# Designing a nanobody against a Myxococcota DUF3106 protein

The target is a DUF3106 domain-containing protein from Myxococcota, possibly just one domain of it.

Target sequence: MNGLMEATRQRLEHWETRLQRALTRSSPAAQARIQRELMELWDRKHALPELSEEQLRTLHTHLQREPSEWLRTPMASAA

Starting nanobody, numbered sequentially along the chain: QVQLQESGGGLVQPGGSLRLSCAASGSISSMNAMGWYRQTPGNQRELVATITVFGRTRYADSLKGRFTISRENAENTVYLQMNSLKPEDTAIYYCKYVRYIGIDDAYEYWGQGTQVTVSS

A model of the two together, with the target as the first chain:
Amino acid sequence: MNGLMEATRQRLEHWETRLQRALTRSSPAAQARIQRELMELWDRKHALPELSEEQLRTLHTHLQREPSEWLRTPMASAA
Amino acid sequence: QVQLQESGGGLVQPGGSLRLSCAASGSISSMNAMGWYRQTPGNQRELVATITVFGRTRYADSLKGRFTISRENAENTVYLQMNSLKPEDTAIYYCKYVRYIGIDDAYEYWGQGTQVTVSS
């Protein structure tokens, strides 16, 4: 249990780092999108202790892909 | 320095509805999330729902379909529409505001809570 949460946290931090690096090299329009994605990742990281096991596994699976691929569509119950 | 003003709690019969409101004032940030948590005596505060400033929502698994969170960004106000209320929904409902400052920096602010009682 704690192992999946920690692996998920590490994957979140990996994407945060990559997005922050991309921010400095991006156009103003891309910067706005990247900032939105960063905030959404920060919200997920802050929420980790509150996630059910199913929500945590779903989030971990999403984090195998770039945030732009899975954050595009609003979801009522997504982790 | 964020102040939260909750309203809308009260007594309702099973099957009824309530709408909670929480207005945030003070040092409002552009990067924030708001939400509702609830607590019964002897238990930890548990998530009900959250919504980011960009509109992305998250709900406790057990509450899917009965509760809806929404927000009005111009008023810095979050709402919780609670339908089909059951006695087990009886709790103190707390508003939460999270201000994000950057990587790993988040400040949490909590309301004083509003009582919701579902009883005949």

The structures here are computer models, and every effect on binding is predicted from them rather than measured.

1. With serine in place of Tyr59 in CDR2, predicted binding is sharply reduced from that of the starting design, our first incumbent. The tyrosine hydrogen-bonds to the target's Gln55 through its backbone, while the variant cannot be placed reliably on the target. Serine has the same backbone, so that contact doesn't explain the loss.

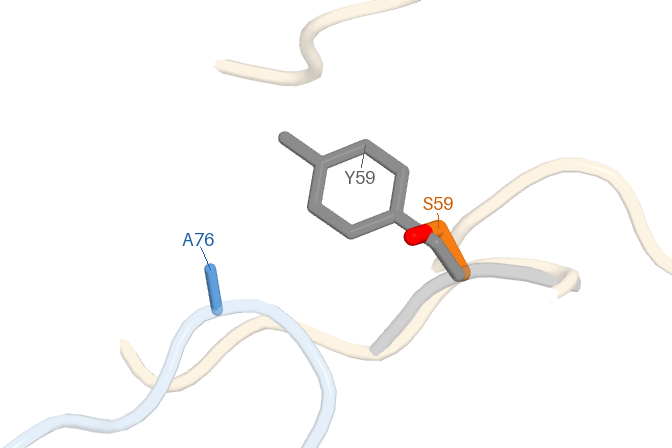
Serine in place of Tyr59, overlaid on the earlier pose near target Ala76, with the old side chain gray, the new one orange and target residues blue. Here and below, any dashes link polar atoms that lie close in one sampled model; only those that persist from model to model count as bonds in the text.

2. Grafting leucine onto the incumbent in place of Lys96, at the base of CDR3, greatly loosens its predicted grip. The lysine forms a salt bridge with the target's Glu50, and the variant has no dependable binding position. A hydrocarbon side chain is probably a poor neighbor for that carboxylate.

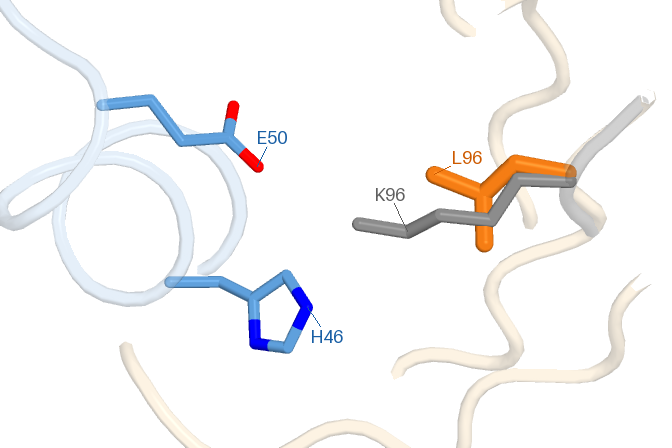
Leucine in place of Lys96, overlaid on the earlier pose with target His46 and Glu50.

3. After lysine goes in place of Asn32 in CDR1, the expected affinity is far lower. The asparagine only grazes the target's Met39, and the lysine variant's placement is too uncertain to interpret. There may be no room for a long, charged side chain, but so slight a contact doesn't settle the cause.

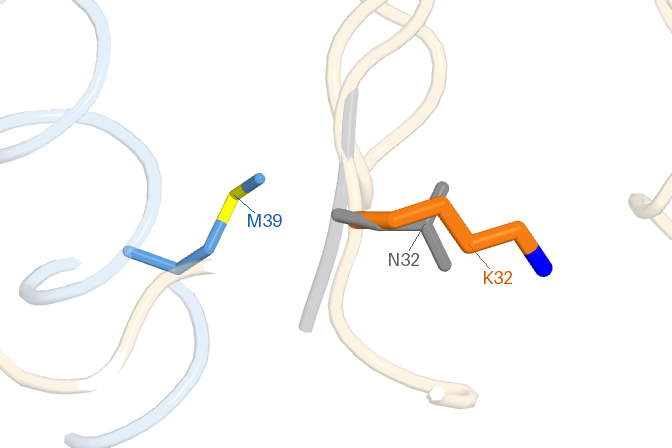
Lysine in place of Asn32, overlaid on the earlier pose with target Met39.

4. If the binder gets aspartate in place of Phe54 in CDR2, it is predicted to bind much less strongly. The ring rests against the target's Arg36 and Met39, whereas the variant finds no convincing fit. Aspartate offers little surface to bury, and its charge may be unwelcome so near the target's Glu40.

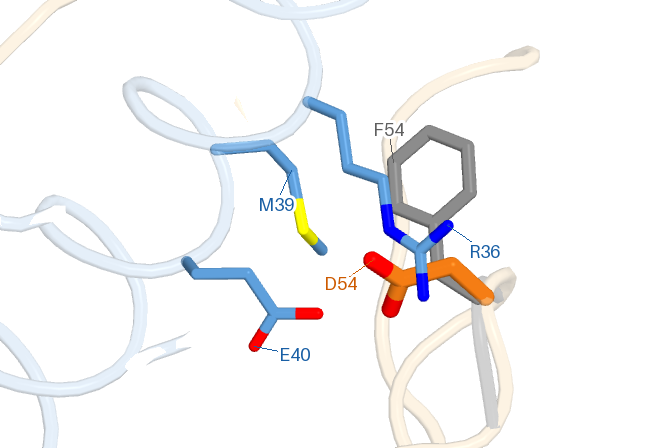
Aspartate in place of Phe54, overlaid on the earlier pose with target Arg36, Met39 and Glu40.

5. With serine in place of Gly102 in CDR3, predicted binding is enhanced. Either residue only brushes the target's Trp42, but the binder's neighboring Ile103 now settles against that tryptophan. Serine allows fewer backbone conformations than glycine, so it may help by steadying the loop. This variant becomes the incumbent.

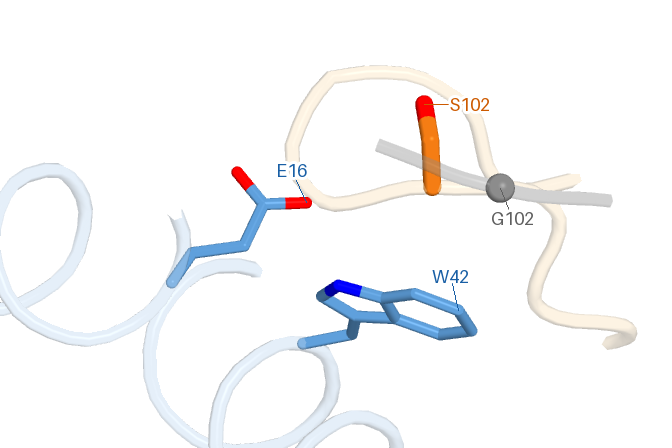
Serine in place of Gly102, with target Glu16 and Trp42.

6. Grafting in methionine in place of Ile103, also in CDR3, improves the modelled grip. In the incumbent, isoleucine lies against the target's Leu12, Glu13, Glu16, Trp42 and Lys45, with a backbone hydrogen bond to Glu16. Methionine keeps only the packing against Glu16 in this model, so the contacts don't account for the gain. The change is carried forward.

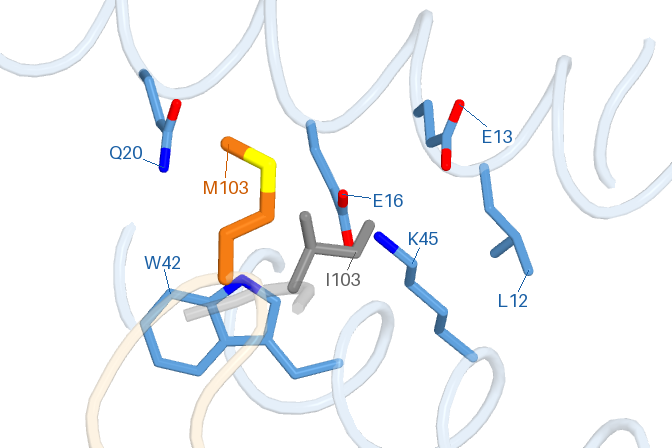
Methionine in place of Ile103, with target Leu12, Glu13, Glu16, Gln20, Trp42 and Lys45.

7. After arginine goes in place of Thr52 in CDR2, the computed affinity is lower. Threonine nestles against the target's Met39, Glu40 and Asp43 and hydrogen-bonds to Glu40. Arginine makes salt bridges to both acids, but also brings its charge close to the target's Arg44. Repulsion and extra bulk plausibly cost more than the bridges return, so Thr52 stays.

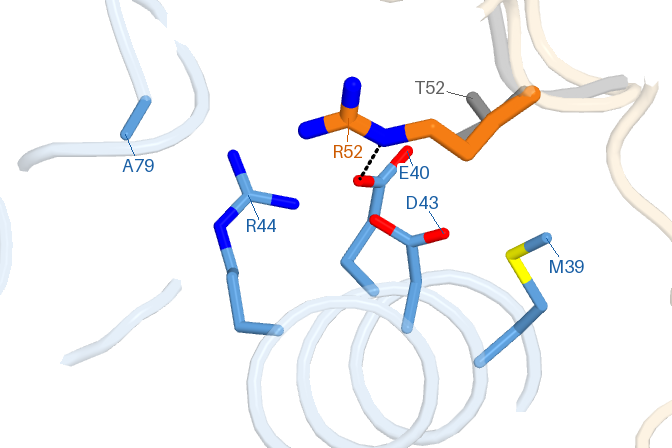
Arginine in place of Thr52, with target Met39, Glu40, Asp43, Arg44 and Ala79.

8. If the incumbent takes proline in place of Ala33 in CDR1, it is expected to bind far less strongly. Alanine hardly reaches the target's Asp43, while proline presses against it. The binder's Thr52 and Phe54 both lose the target's Met39, and its Met31 trades target Gln35 for Arg36. The rigid ring seems to shift both loops, and new contacts with the target's Glu40 don't compensate.

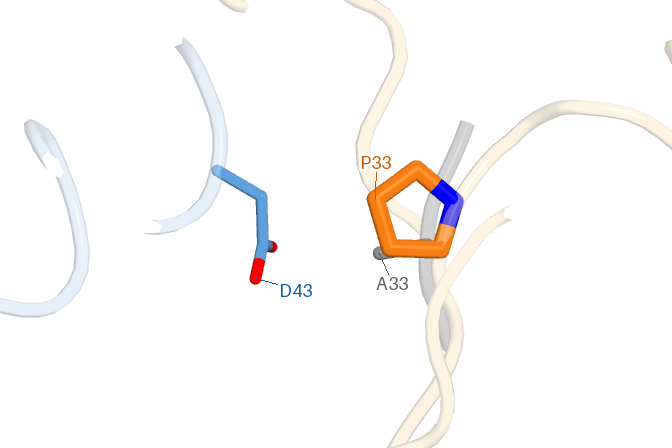
Proline in place of Ala33, with target Asp43.

9. With leucine in place of Phe54, predicted binding is reduced. Leucine touches the same target residues as the ring does in the incumbent: Arg36, Met39 and Glu40. Nearby, the binder's Met31 swaps the target's Gln35 for Trp42. A branched side chain may cover this patch less well than a flat ring, though the contacts give no clear reason. Phe54 stays.

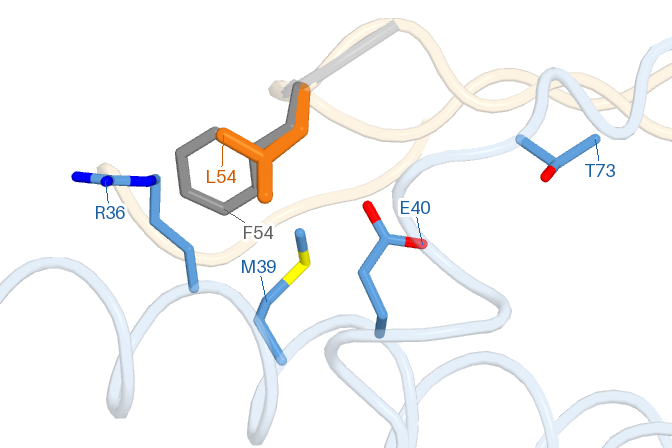
Leucine in place of Phe54, with target Arg36, Met39, Glu40 and Thr73.

10. Grafting in glycine in place of Arg58 in CDR2 loosens the predicted grip dramatically. Arginine forms a salt bridge with the target's Glu50 and leans on Leu51, while glycine makes no lasting contact. The binder's Arg56 gains a salt bridge to the target's Glu40, but that doesn't rescue the variant. Both charge and reach probably matter at position 58.

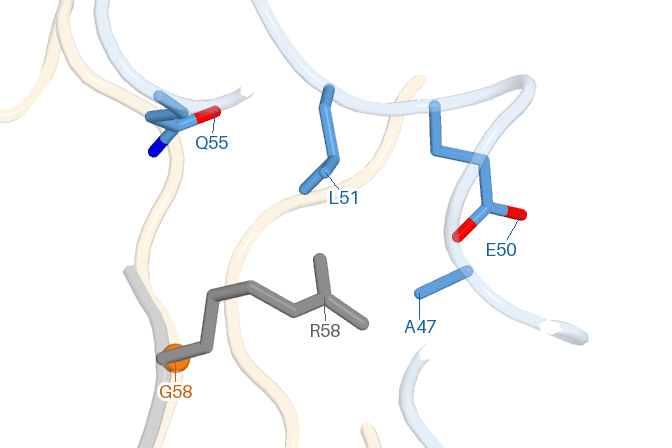
Glycine in place of Arg58, with target Ala47, Glu50, Leu51 and Gln55.

11. After arginine goes in place of Ile101 in CDR3, the predicted affinity is higher. Both side chains merely skim the target's Trp42. The difference shows at the binder's Met103, which gains packing against the target's Leu12 and Glu13 and a backbone hydrogen bond to Glu16. The benefit looks indirect, perhaps from a better-seated loop, and this variant is the new incumbent.

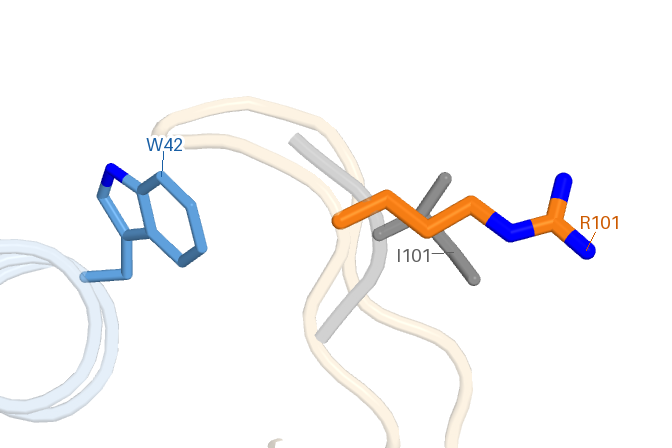
Arginine in place of Ile101, with target Trp42.

12. If the binder receives tryptophan in place of Phe54 and arginine in place of Met103, it is predicted to bind much less strongly. Tryptophan keeps the target's Arg36 and Met39 but loses Glu40. Methionine by now lies along the target's Leu12, Glu13, Glu16, Leu41, Trp42 and Lys45. Arginine keeps Trp42 and forms a salt bridge with Glu16, but gives up the leucines and puts a positive charge near Lys45. Either change could be responsible, and neither is kept.

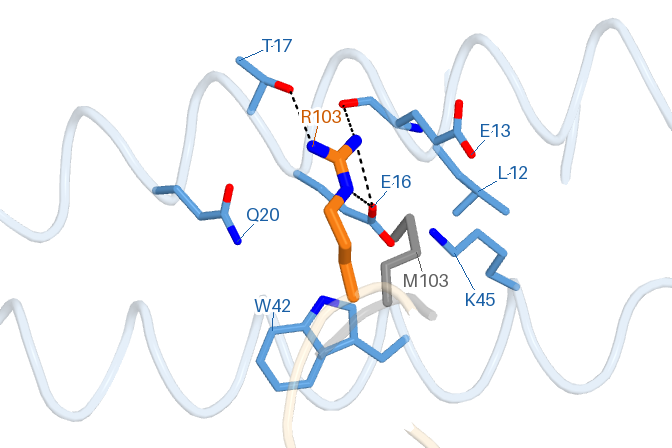
Arginine in place of Met103, with target Leu12, Glu13, Glu16, Thr17, Gln20, Trp42 and Lys45.

13. With serine in place of Thr52 and valine in place of Tyr59, predicted binding is heavily reduced. The incumbent uses these CDR2 positions to hold the target's Met39, Glu40, Asp43 and Gln55, and the variant yields no trustworthy complex. Serine retains threonine's hydroxyl but lacks its methyl. Losing Tyr59 was already costly in the first variant, so we can't say whether that methyl matters.

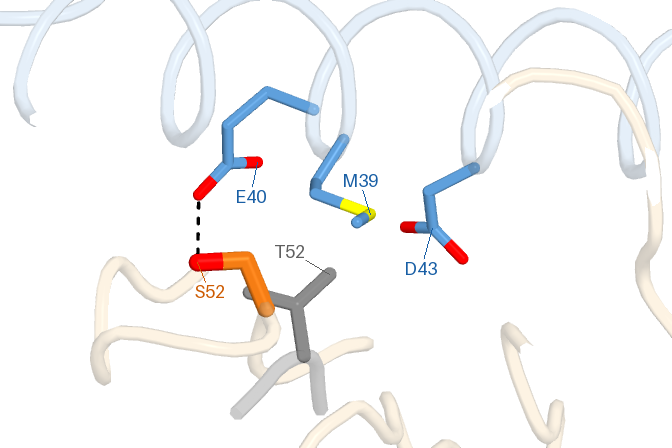
Serine in place of Thr52, with target Met39, Glu40 and Asp43.

14. Grafting in phenylalanine in place of Met103 leaves the modelled grip about the same. The ring covers most of the same target surface, including Leu12 and Trp42, though it misses Leu41, and the backbone hydrogen bond moves from Glu16 to Lys45. The site appears to accept either large nonpolar side chain. Met103 stays.

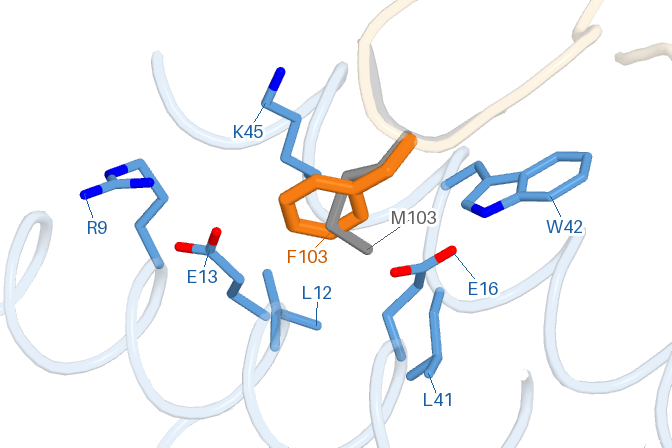
Phenylalanine in place of Met103, with target Arg9, Leu12, Glu13, Glu16, Leu41, Trp42 and Lys45.

15. After glycine goes in place of Tyr100 in CDR3, the expected affinity is much lower. Tyrosine fits against the target's Met39, Trp42, Asp43 and His46 and hydrogen-bonds to Asp43. Without it, no credible binding position emerges. Glycine removes the ring and hydroxyl and makes the loop more flexible, which likely costs the binder a central anchor.

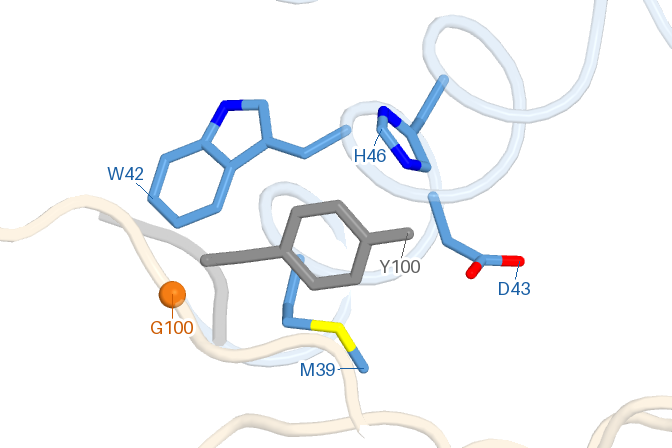
Glycine in place of Tyr100, overlaid on the earlier pose with target Met39, Trp42, Asp43 and His46.

16. If the incumbent gets glutamine in place of Phe54, it is predicted to bind about as strongly. Glutamine loses the target's Met39 but still lies against Arg36 and Glu40, and adds hydrogen bonds to Glu40 and the Arg36 backbone. These may make up for the missing ring, which leucine's side chain could not do, and the amide avoids aspartate's charge. With no clear gain, Phe54 remains.

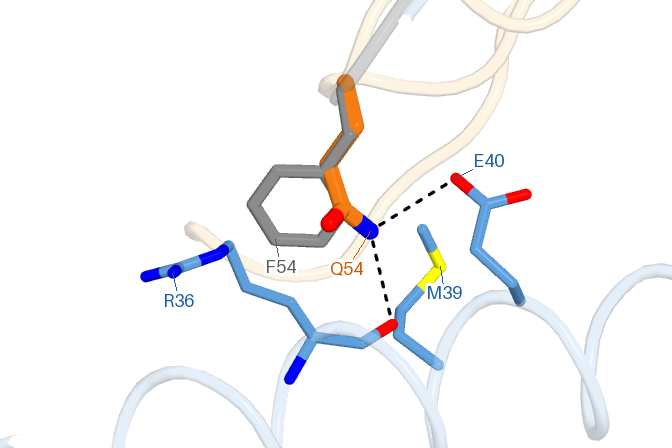
Glutamine in place of Phe54, with target Arg36, Met39 and Glu40.

17. With histidine in place of Tyr100, predicted binding is severely reduced. As with glycine, the variant can't be positioned with any certainty. Histidine is aromatic but shorter and more polar, so it may neither cover the target's Met39 and Trp42 nor reach Asp43 as tyrosine does. A ring alone seems insufficient.

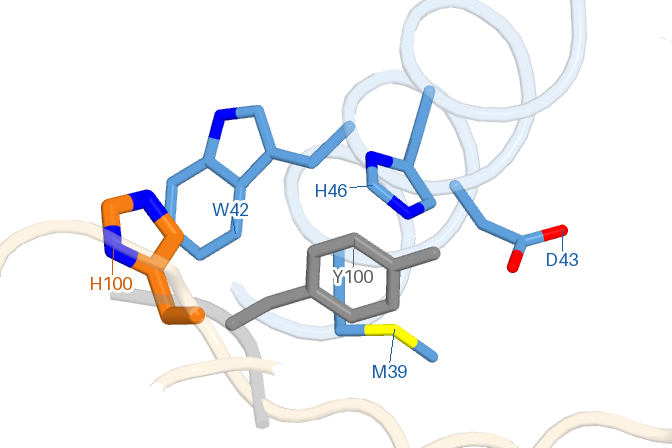
Histidine in place of Tyr100, overlaid on the earlier pose with target Met39, Trp42, Asp43 and His46.

18. Grafting in serine in place of Arg56 in CDR2, together with asparagine in place of Asp104 in CDR3, improves the predicted grip. Arginine touches the target's Glu40 and hydrogen-bonds to the backbone of Leu71 and Thr73, but sits near the like-charged Arg44. Serine simply hydrogen-bonds to Glu40. At 104, a salt bridge to the target's Lys45 becomes a hydrogen bond. The binder's Arg58 gains a salt bridge to the target's Asp43, while its Lys96 loses the one to Glu50. Relief of repulsion may help, but the two changes can't be separated. Both are carried forward.

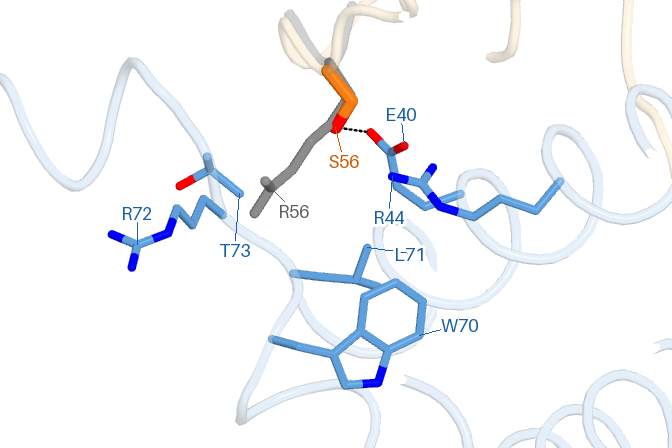
Serine in place of Arg56, with target Glu40, Arg44, Trp70, Leu71, Arg72 and Thr73.

19. After serine goes in place of Gly55 in CDR2, the computed affinity is essentially the same. Neither residue makes a consistent contact with the target, which may be why the swap is tolerated. The binder's Arg58 loses its salt bridge to the target's Asp43 at no evident cost. The incumbent stands.

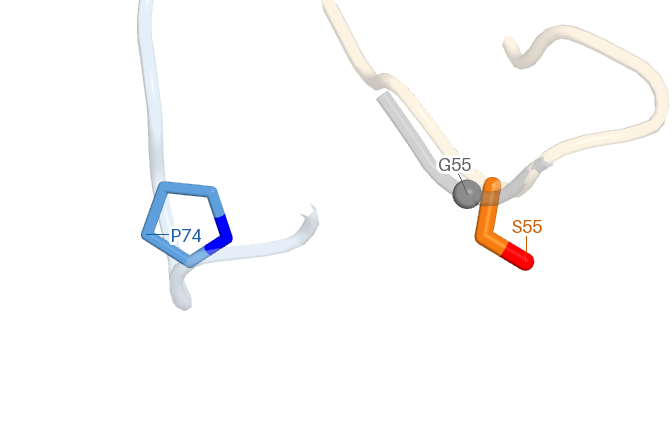
Serine in place of Gly55, with target Pro74.

The best design overall is variant 18, predicted to bind far better than the starting nanobody and with a confidently modelled interface. It carries serine in place of Arg56, arginine in place of Ile101, serine in place of Gly102, methionine in place of Ile103 and asparagine in place of Asp104.

Final sequence: QVQLQESGGGLVQPGGSLRLSCAASGSISSMNAMGWYRQTPGNQRELVATITVFGSTRYADSLKGRFTISRENAENTVYLQMNSLKPEDTAIYYCKYVRYRSMNDAYEYWGQGTQVTVSS

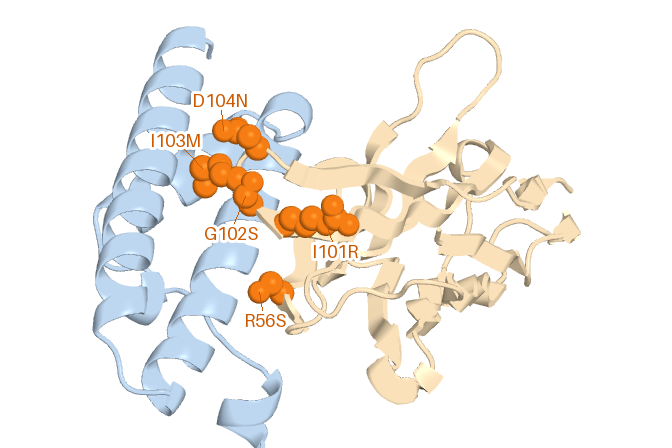
The whole final complex, with the target pale blue, the binder pale orange and the side chains that differ from the start as orange spheres.

So what does this target want? The predictions favor a binder that covers its helical stretch around Met39, Trp42, Asp43 and His46, with tyrosine at binder position 100 supplying both a broad ring and a hydrogen bond. They favor methionine or phenylalanine at 103, against the target's Leu12 and Trp42, supported by Arg101 and Ser102, which seem to act indirectly.

In CDR2, they favor a compact threonine at 52 to hydrogen-bond with the target's Glu40, phenylalanine or glutamine at 54 against Arg36, and arginine at 58 to pair with Glu50. Ser56 and Asn104 are favored as a pair, offering neutral hydrogen bonds to the target's Glu40 and Lys45. The binder's Tyr59 and Lys96 are worth keeping, although their final contacts don't fully explain why. Its Met31, Tyr37, Asp61, Val98 and Glu108 also line the interface, but remain untested.

The models argue against lysine at 32, proline at 33, aspartate or leucine at 54, and shrinking the side chains at 58, 59 or 100. Be wary, too, of positive charge near the target's Arg44, because salt bridges to the neighboring acids do not guarantee better predicted binding.